# Reshaping a minibinder for a frog olfactory binding protein

Our target was an olfactory binding protein from the frog Xenopus laevis. Its site spanned strands, loops and helices, with nonpolar side chains lying among lysines, arginines and glutamates. We tried changes to a 77-residue minibinder, always making them on the best design so far and judging them against it. All the structures and outcomes were computed predictions, with no experiment behind them.

The target sequence: MLPTVRLVLLSLVFISQMHAADIPVDPDFTVDKLLGEWTGVAAASNSPMLMKKKEQMKTEPVTKYWMDGANLISSTAFRTSKGCKTRKVILKEAEKGRYTYTGKGESRMSIIRITPTLCLEHTITTMPNGNIYFNLKLYKKGAEPPKEMEKFTEYALSLGLKKENVVFFEKGEKCPSN

The starting binder: ESVSDEDLDPEEVELFTALQGAGSEPEEDLSPEERRARAERMARAQGRFEEFYRKNPAKAGKTPEEVRELGERLFGQ

A model of the two together, with the target as the first chain:
């Protein structure tokens, strides 16, 4: 009995230590701060697709968040070579400032920093083939670019993203948000 | 309601996967077995995410604590 309790306790401690090595979340996060429409300022991703499409993705994307019951809904619109494309995801709260969703793979979103005008968002995804994709995104509300743009690349590098995988979006005709 | 990937070609799906994530499937009318299977997949994914982050900052020459402290310094957290 005692040896079995020791093994369970050691397993729980190991799991706690793995949690402590995770992506930070803004300790003052509340979902109300996230709701509404955000304009993309910058993104970085380990996906080769970002490198391939970097020049075609210059126009600011738009993401809108709203609540549908207990679910948080995210709708993101990107301008692609075929026009504007929009995709919705249904987000489940896992813990404060952290959301999960399941599609063809499993994704987790973490809100690293949020203010009335700025949102720094991280998403990691595992696909059935075992590949892991992750990204960092900086969003703004309002017309003024945030000063935090100057710090975006440095933080992306600290997360293991590469400088060539960073895109800074330019003003242009935005995709419709609805 | 509608499946998010239905109107996207494969290249567009890959783009959204890179920048948004894997998409999401509706949860309406799932059986208890389907709900358990989804929960188990997400639990396994969470373990893989935690292991990935434990290793990834070390490859960039930083510990996870140093990454957290850098974020606090750069963005006021």

## Step 1: L8Q/L19V/N56K

The predicted verdict on L8Q/L19V/N56K was reduced binding, so we kept the starting design. In the binder's first helix, Leu19 had nestled against target Leu50, Met57 and Phe78, its backbone hydrogen-bonding to Asn135 and Lys137. The shorter valine made no lasting contact. Binder Gln8 also let go of target Lys85, while Lys56 gained contact with target Phe134 and Gly160. Valine's limited reach was a plausible cause, but the whole binder shifted too.

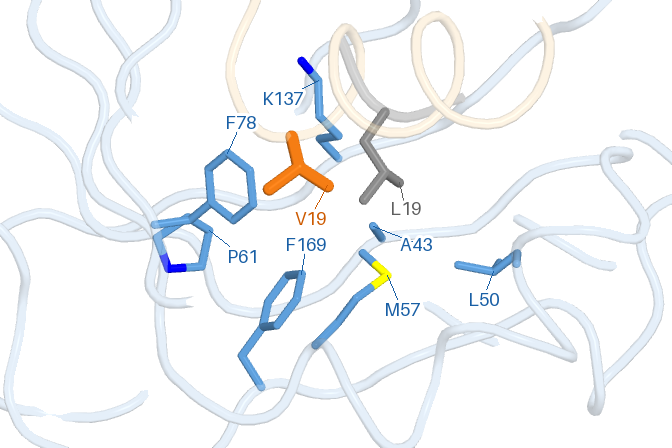
L19V near target Leu50, Met57 and Phe78, with the old side chain gray, the new one orange and target residues blue. In every panel, a dashed line is a polar contact in that particular model; the text counts only contacts that most of the models share.

## Step 2: E1Q/D7N/F16M

Applied to this binder, E1Q/D7N/F16M was predicted to benefit binding, and we carried it forward. The flexible Met16 kept phenylalanine's contacts with target Phe78 and Arg87, trading Lys85 and Thr86 for Thr76. In the binder's opening loop, Asn7 gained a backbone hydrogen bond to target Lys85, while position 1 stayed unengaged. Either the repacking or the new bond could have helped.

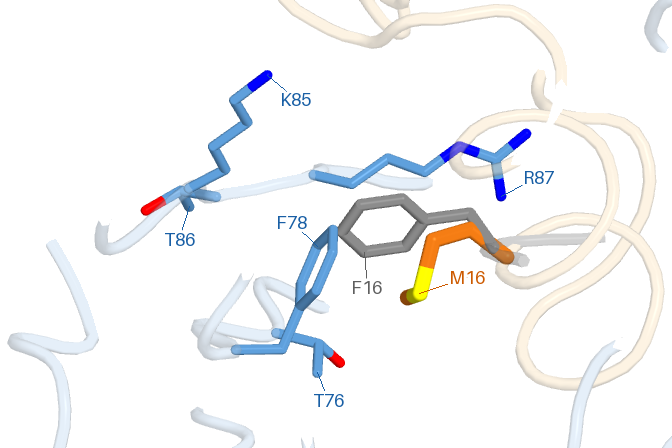
F16M beside target Thr76, Phe78, Lys85 and Arg87.

## Step 3: A22G/M42Y

The takeaway for A22G/M42Y was that predicted binding deteriorated sharply, and we dropped it. In the binder's central loop, Ala22 had touched target Gly105 and paired backbones with Lys104. Glycine lost both interactions, though it added a bond to target Thr125. In the second helix, Tyr42 gave up methionine's contact with target Glu106 and reached Tyr101 and Thr102. A looser loop or an awkwardly bulky ring might have been responsible.

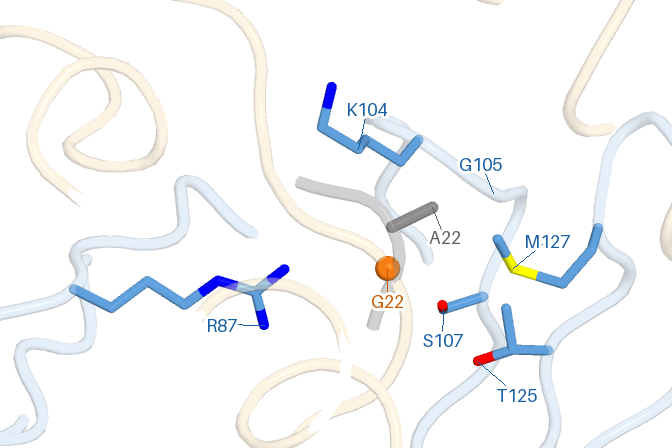
A22G near target Lys104, Gly105, Ser107 and Thr125.

## Step 4: F49H/N56Q

Following F49H/N56Q, the binder was expected to bind about as strongly as before, and we did not keep the pair. In the second helix, Phe49 had covered target Arg108 and Ile124 through Thr126. Histidine covered less but hydrogen-bonded to Thr126, while binder Gln56 settled against target Leu159. These gains may have offset the lost packing.

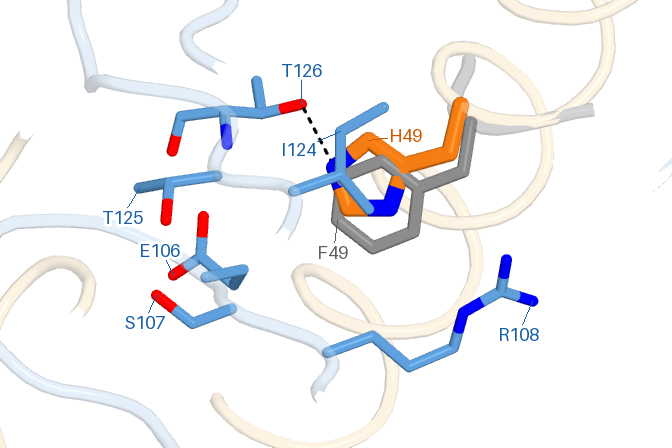
F49H beside target Arg108, Ile124 and Thr126.

## Step 5: N7H/M16F/Y53S/G76Y

For the N7H/M16F/Y53S/G76Y variant, modelled binding strength shrank greatly, so we discarded it. Binder Tyr53 had stretched across target Asp22, Ile23, His122, Ile124 and Phe134, hydrogen-bonding to Arg108 and His122. Little serine retained only Asp22. Binder His7 and the restored Phe16 still engaged the target, and Tyr76 made extensive new contacts around target Asp26 and Ile112. Losing the ring at position 53 seemed the likeliest cost, though it was not tested alone.

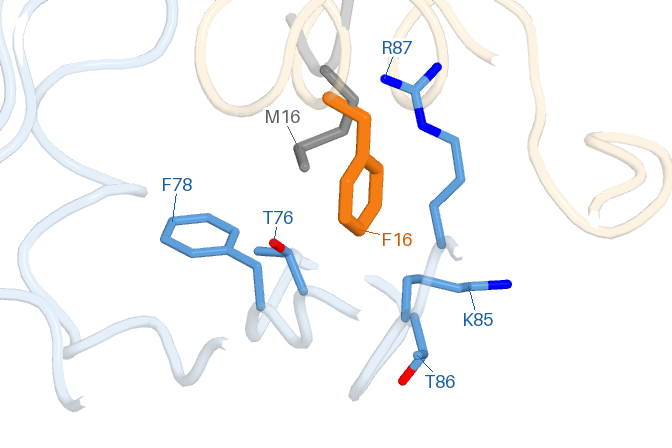
M16F near target Thr76, Lys85, Thr86 and Arg87.

## Step 6: S2A/S24Y/F49Y

The computed verdict on S2A/S24Y/F49Y was greatly reduced binding, and we left it behind. Binder Ser24 had hydrogen-bonded to the backbone of target Ile90; tyrosine merely leaned on that residue. Binder Tyr49 bonded to the target backbone at Glu106 and Ile124 but lost phenylalanine's packing against Thr125 and Thr126. Position 2 had no lasting contact either way. The larger side chains may have disturbed a close fit.

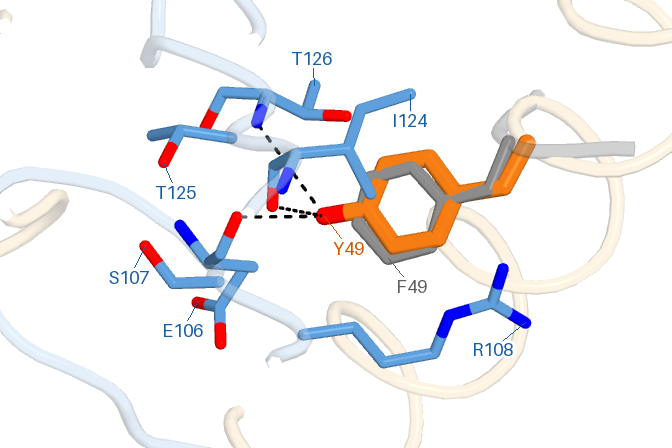
F49Y beside target Glu106, Arg108 and Ile124.

## Step 7: N56Q/P57T

N56Q/P57T was predicted to be beneficial for binding, and it joined the best design so far. Late in the second helix, Asn56 had only grazed target Phe134, whereas the longer glutamine rested against it. Binder position 57 brushed target Ser158 and Leu159 both before and after. Replacing proline may have eased the helix. Since Gln56 had also appeared in the neutral step 4, we could not credit it alone.

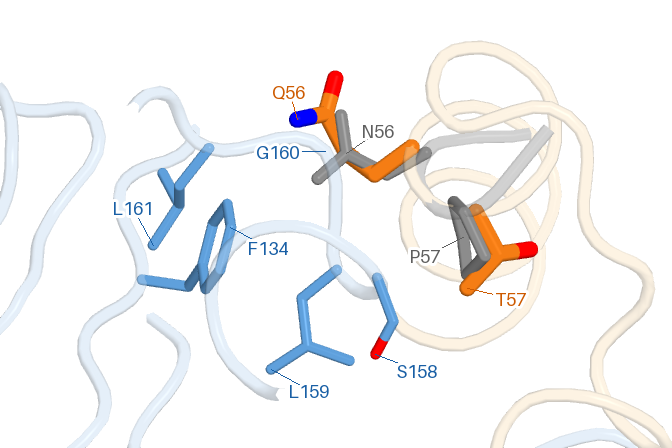
N56Q/P57T near target Phe134, Ser158 and Leu159.

## Step 8: E12D/G21I/Q46S/K62L

Our takeaway for E12D/G21I/Q46S/K62L was that predicted binding held steady, so we did not adopt it. Shortening binder Glu12 to aspartate preserved its charge and moved its salt bridge from target Lys85 to Lys53. Binder Ile21 traded a backbone bond to target Arg87 for packing against Thr76 and Phe78. Binder Ser46 lost the hydrogen bond to target Arg108, and Leu62 stayed against target Ser158. Gains and losses apparently balanced.

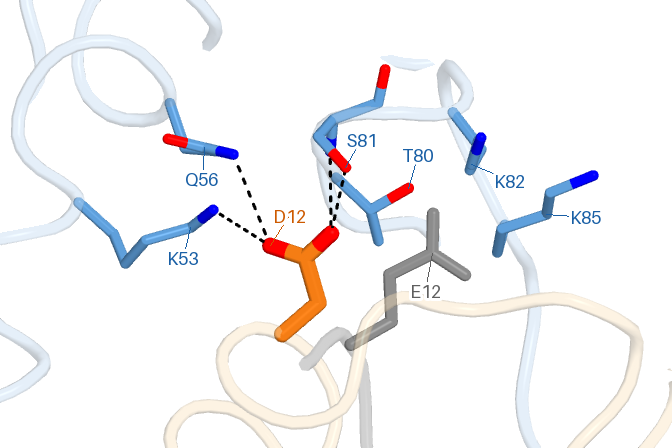
E12D among target Lys53, Gln56, Ser81 and Lys85.

## Step 9: V3Y/L8T/E25I/R68K

Following V3Y/L8T/E25I/R68K, the binder was predicted to hold the target more strongly, and we kept all four changes. Their own contacts hardly explained it. Binder Ile25 preserved glutamate's backbone pairing with target Thr102, Thr8 kept target Lys85 but lost Arg87, and Tyr3 and Lys68 only skimmed the surface. The benefit may have been indirect: binder Asp9 switched its salt bridge from target Lys82 to Lys53, and binder Glu11 and Glu12 gained contacts with target Lys52 and Lys53, respectively.

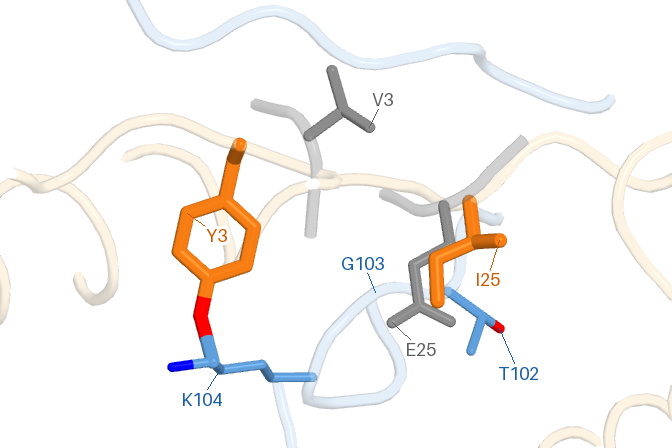
E25I and V3Y near target Thr102, Gly103 and Lys104.

## Step 10: A45H/L74E

For the A45H/L74E variant, computed binding strength fell steeply, and we rejected it. In the third helix, Leu74 had lain against target Lys151, Glu154 and Tyr155. Glutamate kept only Lys151, without the former backbone hydrogen bond. Putting a negative charge near target Glu154, in place of nonpolar packing, probably hurt. Binder His45 kept target Glu106 and added Thr126, though its bulk could also have contributed.

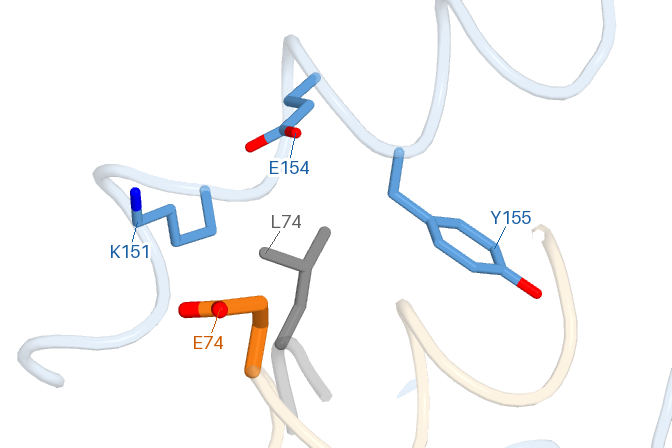
L74E beside target Lys151, Glu154 and Tyr155.

## Step 11: A22S/T57V

The modelled verdict on A22S/T57V was essentially unchanged binding, and the best design so far stood. Unlike the earlier glycine, binder Ser22 preserved an interaction with the backbone of target Lys104. It also kept alanine's packing against Lys104 and Met127, suggesting that either small side chain suited this loop. Binder Val57, shaped like threonine, remained at the fringe of target Ser158 and Leu159.

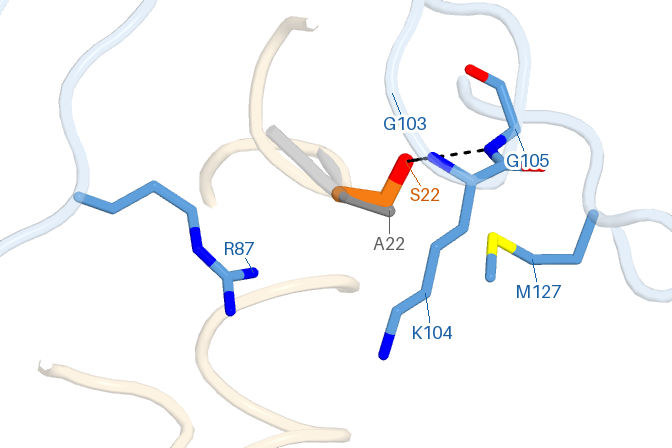
A22S near target Lys104, Gly105 and Met127.

## Step 12: D9T/E12Y/F75L

Applied to this binder, D9T/E12Y/F75L was predicted to be highly detrimental to binding, so we dropped it. Binder Thr9 lost the salt bridge to target Lys53, and Tyr12 lost glutamate's hold on target Lys53, Met57, Thr80 and Ser81. In the third helix, Leu75 stayed with target Arg113 but exchanged Leu120, Glu148, Lys151 and Tyr155 for Leu118 and Cys119. The missing acids, the missing ring or both could have caused the decline.

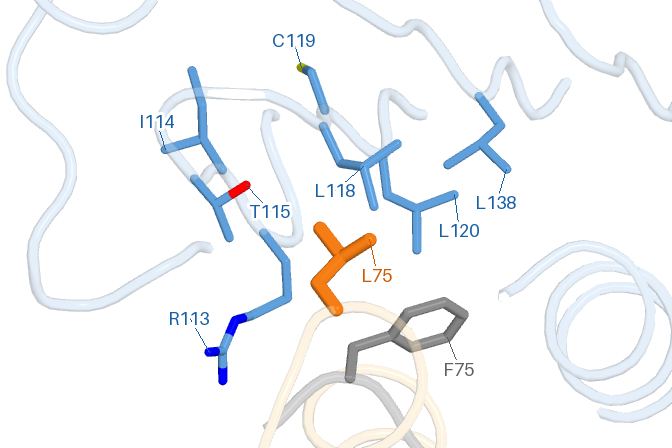
F75L beside target Arg113, Leu118, Cys119 and Leu120.

## Step 13: T17W/F52Y/A60S/Q77Y

The takeaway for T17W/F52Y/A60S/Q77Y was that expected binding stayed about level, and we passed it over. Binder Tyr52 and Ser60 kept their packing and added hydrogen bonds to target Asn46 and Ser158, respectively. Binder Trp17 and Tyr77 reached target Lys104 and Pro27 but surrendered hydrogen bonds to Arg87 and Ile112. Together, the extra rings and hydroxyls offered no clear advantage.

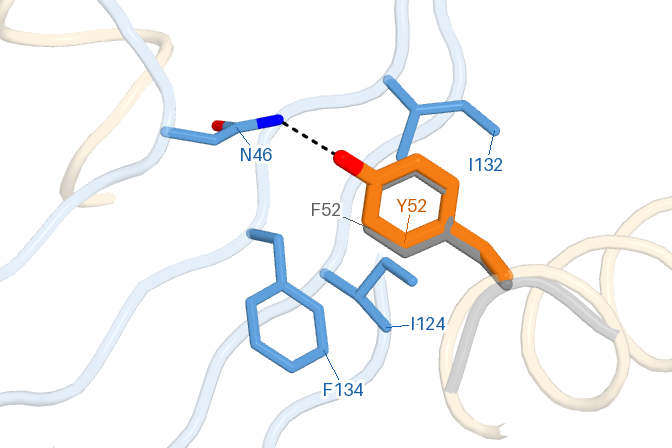
F52Y near target Asn46, Ile124, Ile132 and Phe134.

## Step 14: M16I/F52Y

Following M16I/F52Y, predicted binding was about as strong as before, so neither change was kept. Binder Ile16 retained target Phe78 and exchanged Lys85 for Met57 and Arg87. Binder Tyr52 again bonded to target Asn46 while lying, like phenylalanine, on Ile124, Ile132 and Phe134. A hydroxyl gives up contact with water to form such a bond, which may explain the lack of gain.

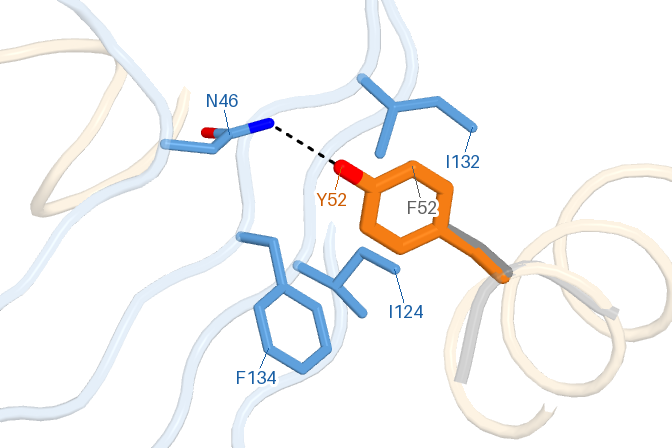
F52Y with target Asn46 and the nonpolar Ile124, Ile132 and Phe134.

## Step 15: A18S/Q46R

For the A18S/Q46R variant, predicted binding strength shrank, and we set it aside. Binder Ser18 kept its backbone bond to target Asn135 but lost alanine's contact with Tyr133. Binder Arg46 lost glutamine's hydrogen bond to target Arg108. That bond had also vanished in the neutral step 8, so repulsion between the arginines, or added polarity at position 18, seemed a likelier explanation.

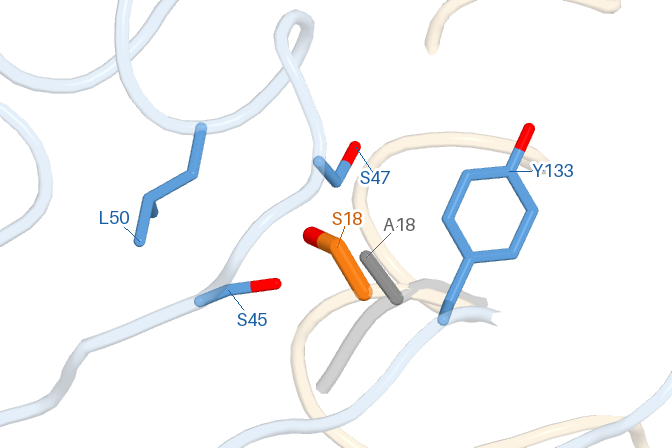
A18S near target Ser45, Ser47, Leu50 and Tyr133.

## Step 16: T8L/M16L/F49Q/A60S

The predicted verdict on T8L/M16L/F49Q/A60S was reduced binding, and we did not keep it. Binder Gln49 hydrogen-bonded to target Glu106 and Thr126 but lost the ring's packing against Ser107, Thr125 and Thr126. Binder Leu8 and Leu16 both reached target Arg87, and Ser60 again bonded to target Ser158. Losing the flat ring may have mattered, although binder Asp9 also lost its salt bridge to target Lys53.

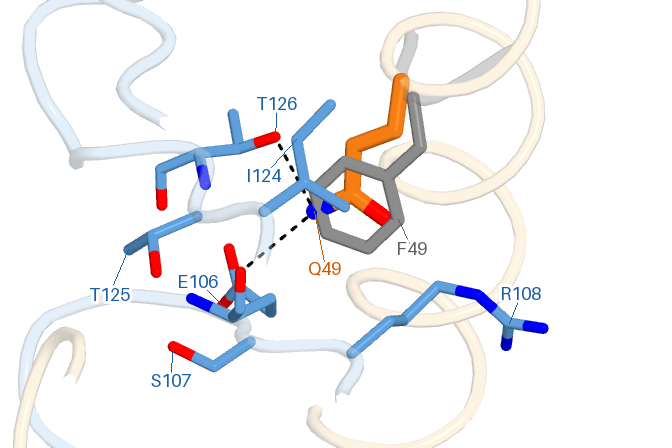
F49Q beside target Glu106, Arg108, Ile124 and Thr126.

## The design with E1Q/V3Y/D7N/L8T/F16M/E25I/N56Q/P57T/R68K

The overall best design combined steps 2, 7 and 9. It was predicted to bind far better than the start, with a confidently modelled interface.

Its sequence: QSYSDENTDPEEVELMTALQGAGSIPEEDLSPEERRARAERMARAQGRFEEFYRKQTAKAGKTPEEVKELGERLFGQ

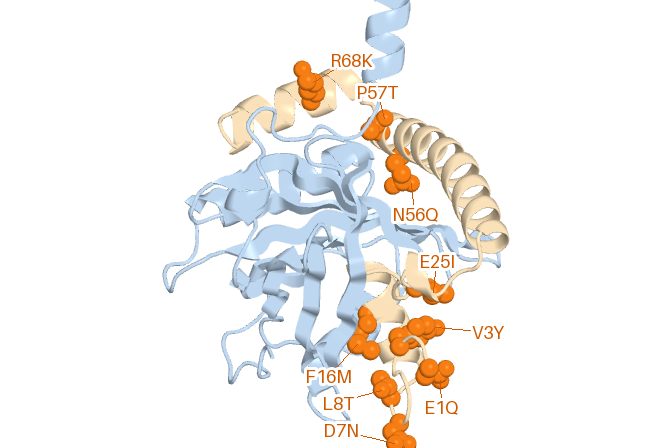
The whole final complex, with the target pale blue, the binder pale orange and side chains that differ from the start as orange spheres.

## What this target wanted

Because changes always came in groups, our lessons about single positions remained inferences. In the binder's first helix, the predictions favored nonpolar side chains: leucine at 19 and methionine or isoleucine at 16, against target Phe78, and alanine at 18. They also favored acids at binder positions 9 and 12, near target Lys53. In the central loop, they preferred alanine or serine at 22 and serine at 24, hydrogen-bonded to the target's backbone.

In the second helix, the predictions favored rings at 49, 52 and 53 over the surface around target Ile124 and Phe134, followed by binder Gln56 and threonine or valine at 57. In the third, they favored binder Leu74 and Phe75 against target Lys151 and Tyr155.

The changes to avoid were those found in designs with weaker predicted binding: shrinking Leu19, Tyr53 or Phe75, charging position 74, removing the acids at 9 and 12, or introducing glycine at 22, tyrosine at 24 or 42, or arginine at 46. At position 49, histidine appeared tolerable, while tyrosine and glutamine accompanied losses. Overall, the predictions favored preserving snug nonpolar packing over trading it for extra hydrogen bonds.